# Mutations in a nanobody directed at a Bacillaceae histidine phosphatase family protein

Target, a histidine phosphatase family protein from Bacillaceae: MDCYVAVTLFRHGITQANREQTYLGWYDVPITEYAHKTLKALQSSMPSYDYCLSSDLARCRQTVEILCPNLKHMESDAFREMHFGQWEFKTYADLCQDKTYQNWLSDPFSKRPPDGECFADMEKRVMIGWQSLTKTIHHAGHREVLLVTHGGVIRLLLTKLADEARHFWEWQVPHGSGIRLCWTYHNWREGGRCTSLQVVPTMGNENG

Starting nanobody (numbered sequentially, not by an antibody scheme): EVQLVESGGGLVQAGGSLRLSCVASGITNLFPAVAWYRQPPGNERDWVATIVAGATYYADSVKGRFTVSRDNAKNTLYLQMNSLEPEDTATYYCWDEWISIWGQGTLVTVSS

Structure prediction before any mutation:
Amino acid sequence: MDCYVAVTLFRHGITQANREQTYLGWYDVPITEYAHKTLKALQSSMPSYDYCLSSDLARCRQTVEILCPNLKHMESDAFREMHFGQWEFKTYADLCQDKTYQNWLSDPFSKRPPDGECFADMEKRVMIGWQSLTKTIHHAGHREVLLVTHGGVIRLLLTKLADEARHFWEWQVPHGSGIRLCWTYHNWREGGRCTSLQVVPTMGNENG
Amino acid sequence: EVQLVESGGGLVQAGGSLRLSCVASGITNLFPAVAWYRQPPGNERDWVATIVAGATYYADSVKGRFTVSRDNAKNTLYLQMNSLEPEDTATYYCWDEWISIWGQGTLVTVSS
């Protein structure tokens, strides 16, 4: 089945905050030197994109700049990770005895970290960002799009856009990798779900 | 350097039980999100279960039979597998969501 529009959802390279097992949402930290080297080695395997968008956080900007050094990217705060508010940069060990945190674990869809977002808040802003991206793709005629973003955002988008049902946590999204979503012409026009998924990069991603 | 090491696999008869462990080294903080996957012989890896802080999620095929839990004092994740069936035969892997790494895997064989 032919791919009319493809969007690659790419998770930023790993940060030191990730390695330290902290909640990392809007707190703005860079990728590690290891991630920089790994992403640079990956660069030659990336598809040719005609449009690139990233979250405005440093870890996403750095990732797209390494992967696509000759492509000017656009930025959007709509694709930021969930805002963890006062729990930013805290570990599970720091929070596990906190009653507000315990209550949040029972209903993260509607309950918020202090000064943060619930899942419903994130869902709303990400889907507004997605609608804006689809309008940009339509108006400019883009066909091969890169979005560098965060794990929670990618899982949310996959849950909404993939044609197979999977649990939110079932979607595996490694740092420094992506999933390319493809739509047929019919499905794209009708606002349907994508018809295929492909891990990026692939060994067979060479043009013949 | 961070490593995940699974253990507890082995040969078990159908209807039996096993408990798998996943231990992290090189990390001093507790796991916020860890998953178990399994790879049946000749097949792709399938999701089994995820624990996020204290919330647990299971694939339909294992719900009610498998339980994921955490021992914070040992920084260890467990997968308790009960009522094992031959189709549960697989190499079981743990996956850390925050650092995007796999363990080496531990083989579980369920004989009929």

All structures and outcomes described here were computed, and none was measured.

## Trial 1: L30M/P32W/A53E/S100T

The L30M/P32W/A53E/S100T variant was predicted to bind the target far worse than the starting design, which remained the template (the best design so far). In the template, Leu30 and Pro32 of CDR1 lay against target Tyr92/Ala93 and Gln21, respectively. Ala53 of CDR2 touched target Tyr92 and Leu105, and Ser100 of CDR3 hydrogen-bonded to target His175. The variant could not be placed reliably, so whether added bulk or charge was responsible remained unclear.

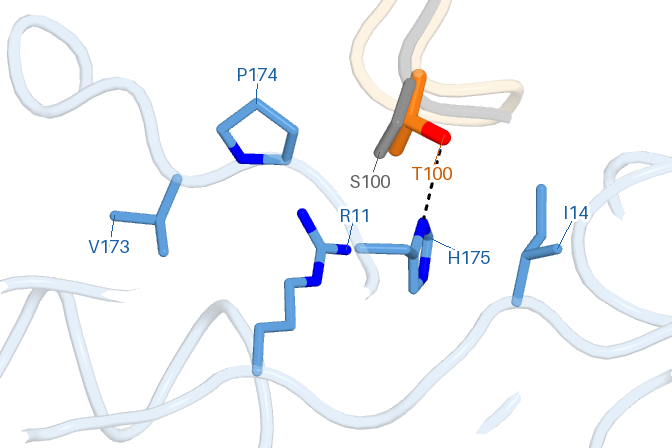
S100T near target Pro174 and His175, with the old side chain in gray, the new one in orange and target residues in blue. Only one of the repeated predictions is pictured each time, with dashes for its possible hydrogen bonds; a bond that most other predictions lack is treated as absent in the text.

## Trial 2: Y57G/S100T

Predicted binding with Y57G/S100T worsened sharply, and no dependable complex emerged. Glycine removed the CDR2 aromatic ring that had rested on target His167 and Trp169, while threonine added a methyl group beside target Pro174 and His175. Either lost packing or crowding could have contributed.

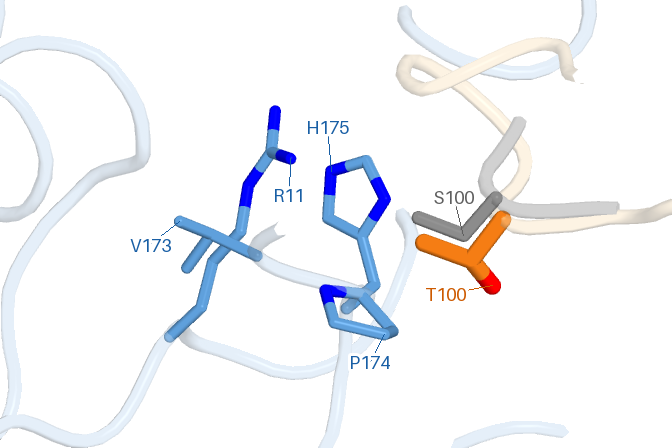
S100T beside target Pro174 and His175, with the variant laid onto the earlier design's pose.

## Trial 3: E97L

Per the model, binding after E97L moved far downward relative to the template. Glu97 in CDR3 had formed salt bridges with target Arg11 and Arg155. Leucine kept the contact with target Trp169 but could not pair with the arginines, and binder Ser100 also lost a hydrogen bond to target His175. This single mutation suggested that the positively charged site needed an acidic partner.

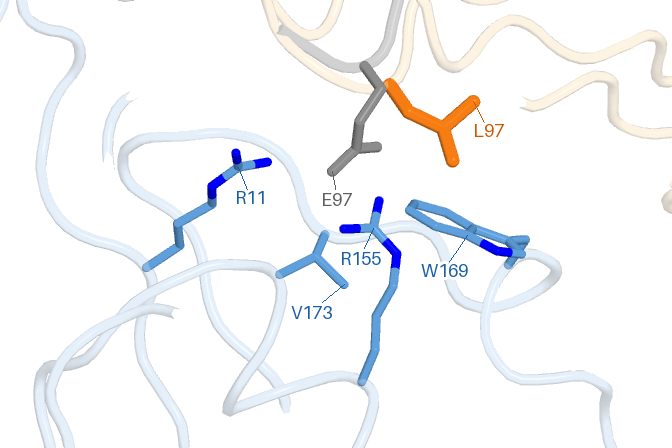
E97L with target Arg11, Arg155, Trp169 and Val173.

## Trial 4: L30P/I99T

Following L30P/I99T, predicted binding to the target was enhanced, and the variant became the template. Pro30 in CDR1 kept leucine's contact with target Tyr92 but not Ala93. Thr99 in CDR3 stayed against target Arg19 but left Ile14. These reduced contacts did not explain the gain. Proline may have stiffened its loop, or threonine may have suited the polar surroundings, but neither was tested alone.

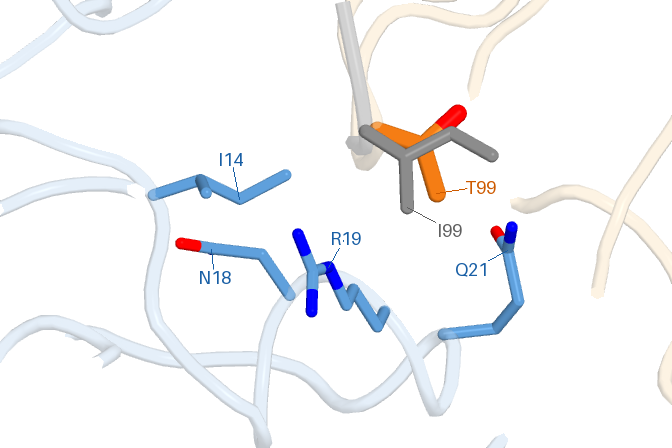
I99T with target Ile14, Asn18, Arg19 and Gln21.

## Trial 5: V52I/Y57M/E97V/S100E

The V52I/Y57M/E97V/S100E variant was expected to bind far worse than the template, and its position on the target was uncertain. The CDR2 mutations altered two residues that had lain against target Trp169, and S100E replaced a small hydrogen-bonding partner of target His175. E97V removed the charge that paired with target Arg11 and Arg155, a plausible cause given trial 3.

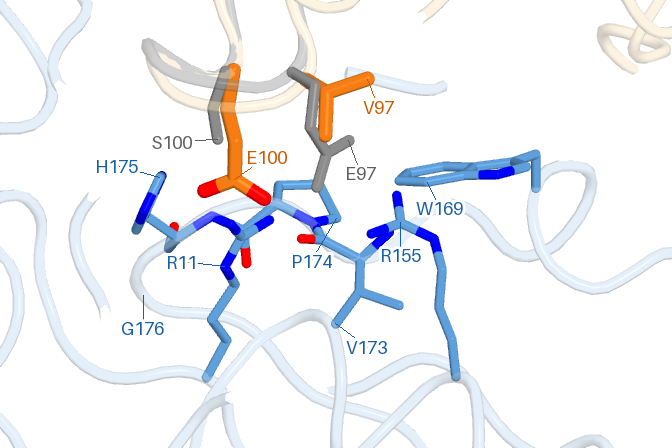
S100E and E97V near target Arg11, Arg155 and His175, with the variant laid onto the earlier design's pose.

## Trial 6: P32I

Predicted binding with P32I improved, and the mutation was carried forward. Pro32 in CDR1 had touched only target Gln21. Ile32 extended that packing to target Thr22 and Tyr23, and its backbone hydrogen-bonded to Gln21. Unlike proline, isoleucine has a backbone NH to donate, and this together with the wider fit probably outweighed minor contacts lost by binder Ile27 and Phe31.

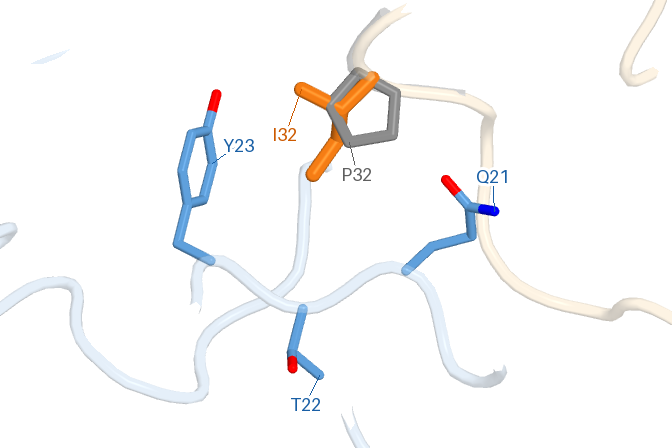
P32I with target Gln21, Thr22 and Tyr23.

## Trial 7: N29Y/W95Q

Modelled binding after N29Y/W95Q fell far below that of the template, with no reliable placement. Asn29 in CDR1 had hydrogen-bonded to the backbone of target Glu20 and touched Gln21 and Thr91, a fit that bulky tyrosine might not reproduce. In CDR3, glutamine lacked the broad ring with which Trp95 had covered target Gln172 and Pro174. The two effects could not be separated.

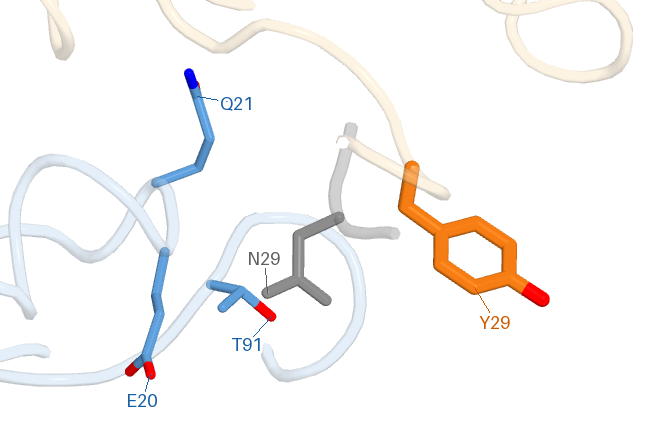
N29Y with target Glu20, Gln21 and Thr91.

## Trial 8: A55T/Y57K/Y58K/T99A

Following A55T/Y57K/Y58K/T99A, computed binding was reduced. In CDR2, Lys57 met target His167 in place of tyrosine's contact with Trp169, while position 55 stayed peripheral and position 58 still had no persistent contact. In CDR3, Ala99 only grazed target Arg19, against which threonine had rested, and Trp98 lost its hydrogen bond to the backbone of target Thr22. Thinner packing in both loops was a possible explanation.

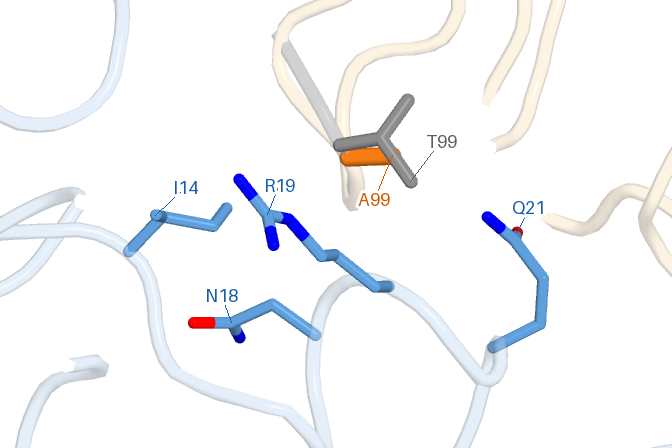
T99A with target Ile14, Asn18, Arg19 and Gln21.

## Trial 9: V52L

The V52L variant was predicted to bind far worse than the template. The longer CDR2 side chain kept valine's contact with target Trp169 and reached Pro108, and binder Gly54 gained a backbone hydrogen bond to target Leu105. In CDR1, however, Asn29 and Ile32 lost their hydrogen bonds to target Glu20 and Gln21, and Ile32 moved from target Tyr23 toward Tyr92. On this template, a local gain apparently came at the expense of another loop.

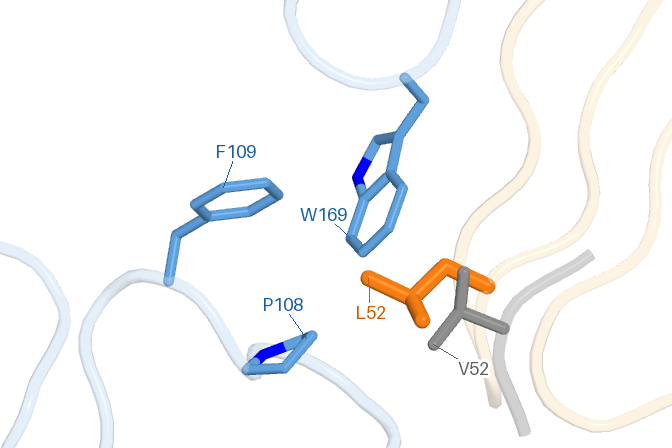
V52L with target Pro108, Phe109 and Trp169.

## Trial 10: I32Y/D96N/E97D/T99W

Expected binding with I32Y/D96N/E97D/T99W worsened greatly. Asp97 preserved the salt bridges to target Arg11 and Arg155, but Asn96 and Tyr32 lost their predecessors' hydrogen bonds to target Gln21. The nanobody shifted, perhaps to accommodate the large rings, with Tyr32 bonding to the backbone of target Thr22 and Leu24, and Trp99 to that of Arg19. Binder Asn29 traded target Glu20 for Gln21 and Tyr23. The new hydrogen bonds evidently did not compensate.

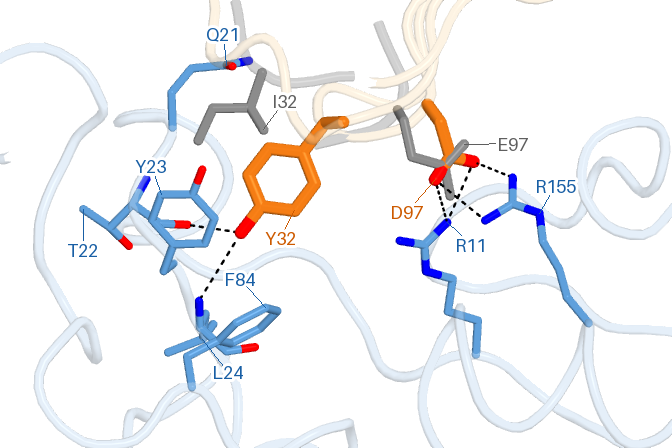
I32Y and E97D with target Arg11, Gln21, Thr22, Tyr23, Leu24 and Arg155.

## Trial 11: I32L

According to the model, binding after I32L moved steeply downward. Leu32 touched target Tyr23 and Tyr92 but gave up isoleucine's contacts with Gln21 and Thr22, including the backbone hydrogen bond. Binder Asn29 also lost its bond to target Glu20. Because the two side chains are isomers, shape was the likely cause: branching next to the backbone may have helped isoleucine hold CDR1 in place.

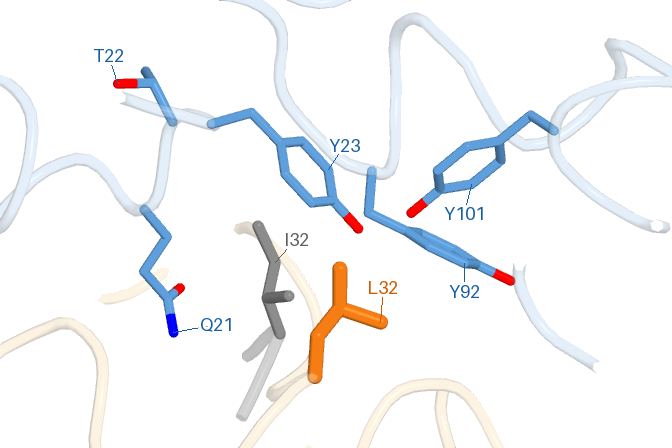
I32L with target Gln21, Thr22, Tyr23, Tyr92 and Tyr101.

## Trial 12: A33V/V52L/G54S/E97D

Following A33V/V52L/G54S/E97D, predicted binding was enhanced, and this variant became the template. Val33 in CDR1 reached target Trp169, which alanine had not steadily touched, while Leu52 left Trp169 for Pro108. Ser54 only brushed target Leu105, and Asp97 retained the arginine salt bridges. Binder Trp98 gained a backbone hydrogen bond to target His175 but lost its bond to Thr22, and binder Ser100 lost one to His175.

Unlike in trial 9, Leu52 now coexisted with the CDR1 hydrogen bonds to target Glu20 and Gln21. Its neighbors may have let it settle differently, but no single mutation could be credited.

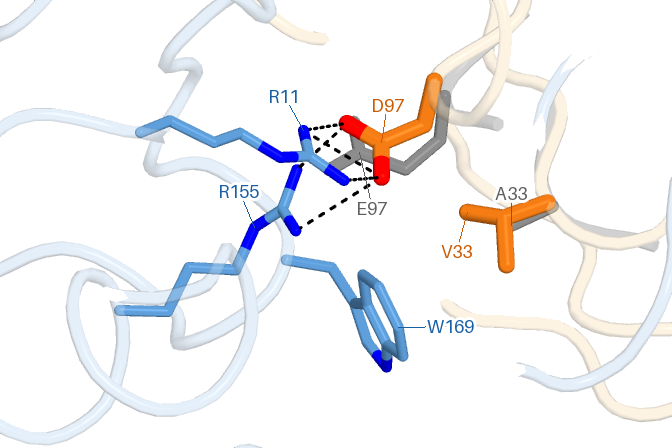
E97D and A33V with target Arg11, Arg155 and Trp169.

## Trial 13: F31D/T50K/A55G/S100Y

The F31D/T50K/A55G/S100Y variant was predicted to bind far worse than the template and yielded no trustworthy complex. Charges replaced binder Phe31 and Thr50, which had lain against target Gln21 and Trp169, and glycine removed the methyl group touching target Pro108. Tyr100 may also have been too large for serine's place beside target Pro174 and His175.

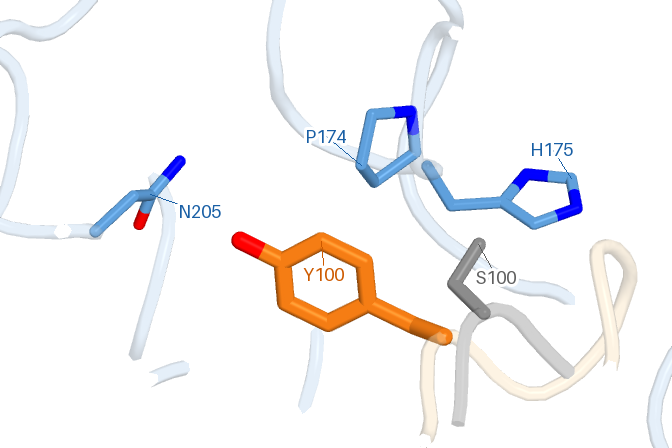
S100Y near target Pro174, His175 and Asn205, with the variant laid onto the earlier design's pose.

## Trial 14: N29L/F31Y/L52Y/D96V

Computed binding with N29L/F31Y/L52Y/D96V worsened substantially. Tyr31 added contacts with target Tyr23 and Tyr92, and Tyr52 with target Phe109 and Trp169. However, nonpolar Leu29 and Val96 could not make their predecessors' hydrogen bonds to target Glu20 and Gln21, and neither kept a stable contact. Binder Ile32 also lost its bond to Gln21. Added aromatic packing seemed a poor substitute for these polar interactions.

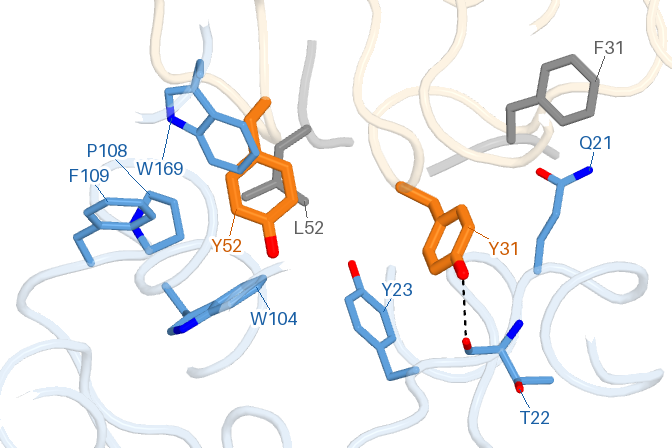
L52Y and F31Y with target Gln21, Tyr23, Pro108, Phe109 and Trp169.

## Trial 15: T50P/L52F/S54D/T99D

Per the model, binding after T50P/L52F/S54D/T99D moved downward relative to the template. Phe52 spread from target Pro108 to Trp104, Leu105 and Trp169, and Pro50 added target Glu170, while Asp54 made no lasting contact. Asp99, where threonine had only loose contacts, formed a salt bridge with target Arg19 and a hydrogen bond to Gln21. Yet binder Asn29 and Ile32 again lost their hydrogen bonds, which may have outweighed these gains.

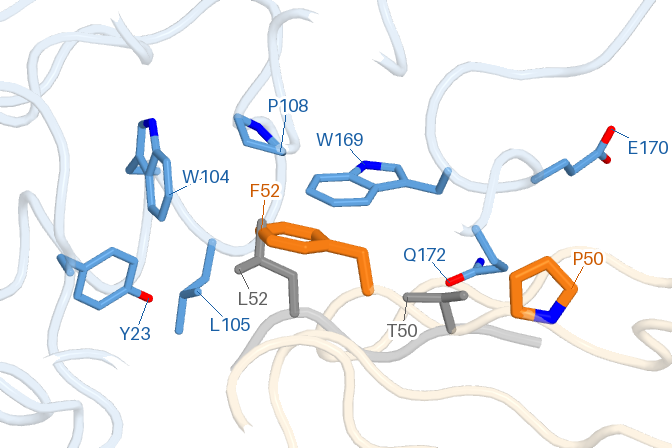
L52F and T50P with target Trp104, Leu105, Pro108, Trp169 and Glu170.

## Final design

The best design came from trial 12 and carried L30P/P32I/A33V/V52L/G54S/E97D/I99T. It had a confidently modelled interface and was predicted to bind far better than the starting nanobody.

Final sequence: EVQLVESGGGLVQAGGSLRLSCVASGITNPFIVVAWYRQPPGNERDWVATILASATYYADSVKGRFTVSRDNAKNTLYLQMNSLEPEDTATYYCWDDWTSIWGQGTLVTVSS

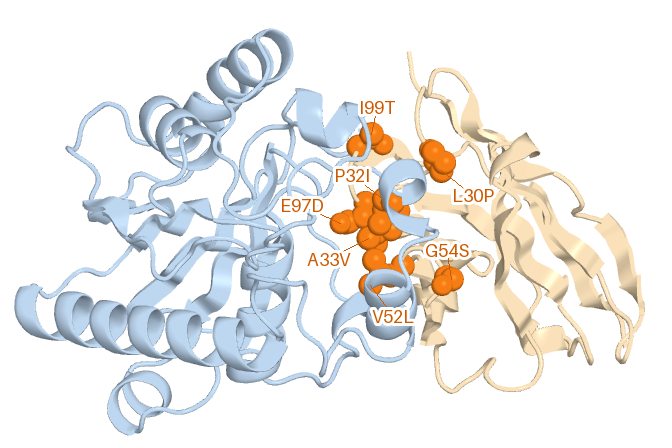
The whole final complex, with the target in pale blue, the binder in pale orange and side chains that differ from the start as orange spheres.

## What the target wants from a binder

The predictions favored an acidic residue, Glu or Asp, at binder position 97, facing target Arg11 and Arg155. At the target's Glu20–Tyr23 segment, they favored hydrogen bonds from binder Asn29, Asp96 and the backbone of Ile32, with Trp98 packed alongside. Isoleucine at position 32 outperformed both proline and leucine.

Around target Trp169 and Pro108, the favored surface was largely nonpolar or aromatic, comprising binder Val33, Trp47, Thr50, Leu52 and Tyr57, although Leu52 was favored only in combination. Binder Trp95 and the small, polar Ser100 covered target Gln172, Pro174 and His175. Every variant replacing Tyr57, Trp95 or Ser100 fared worse, but always with other mutations present.

The predictions argued against removing the charge at position 97, and against gaining contacts through bulkier residues at the cost of the CDR1 hydrogen bonds to target Glu20 and Gln21.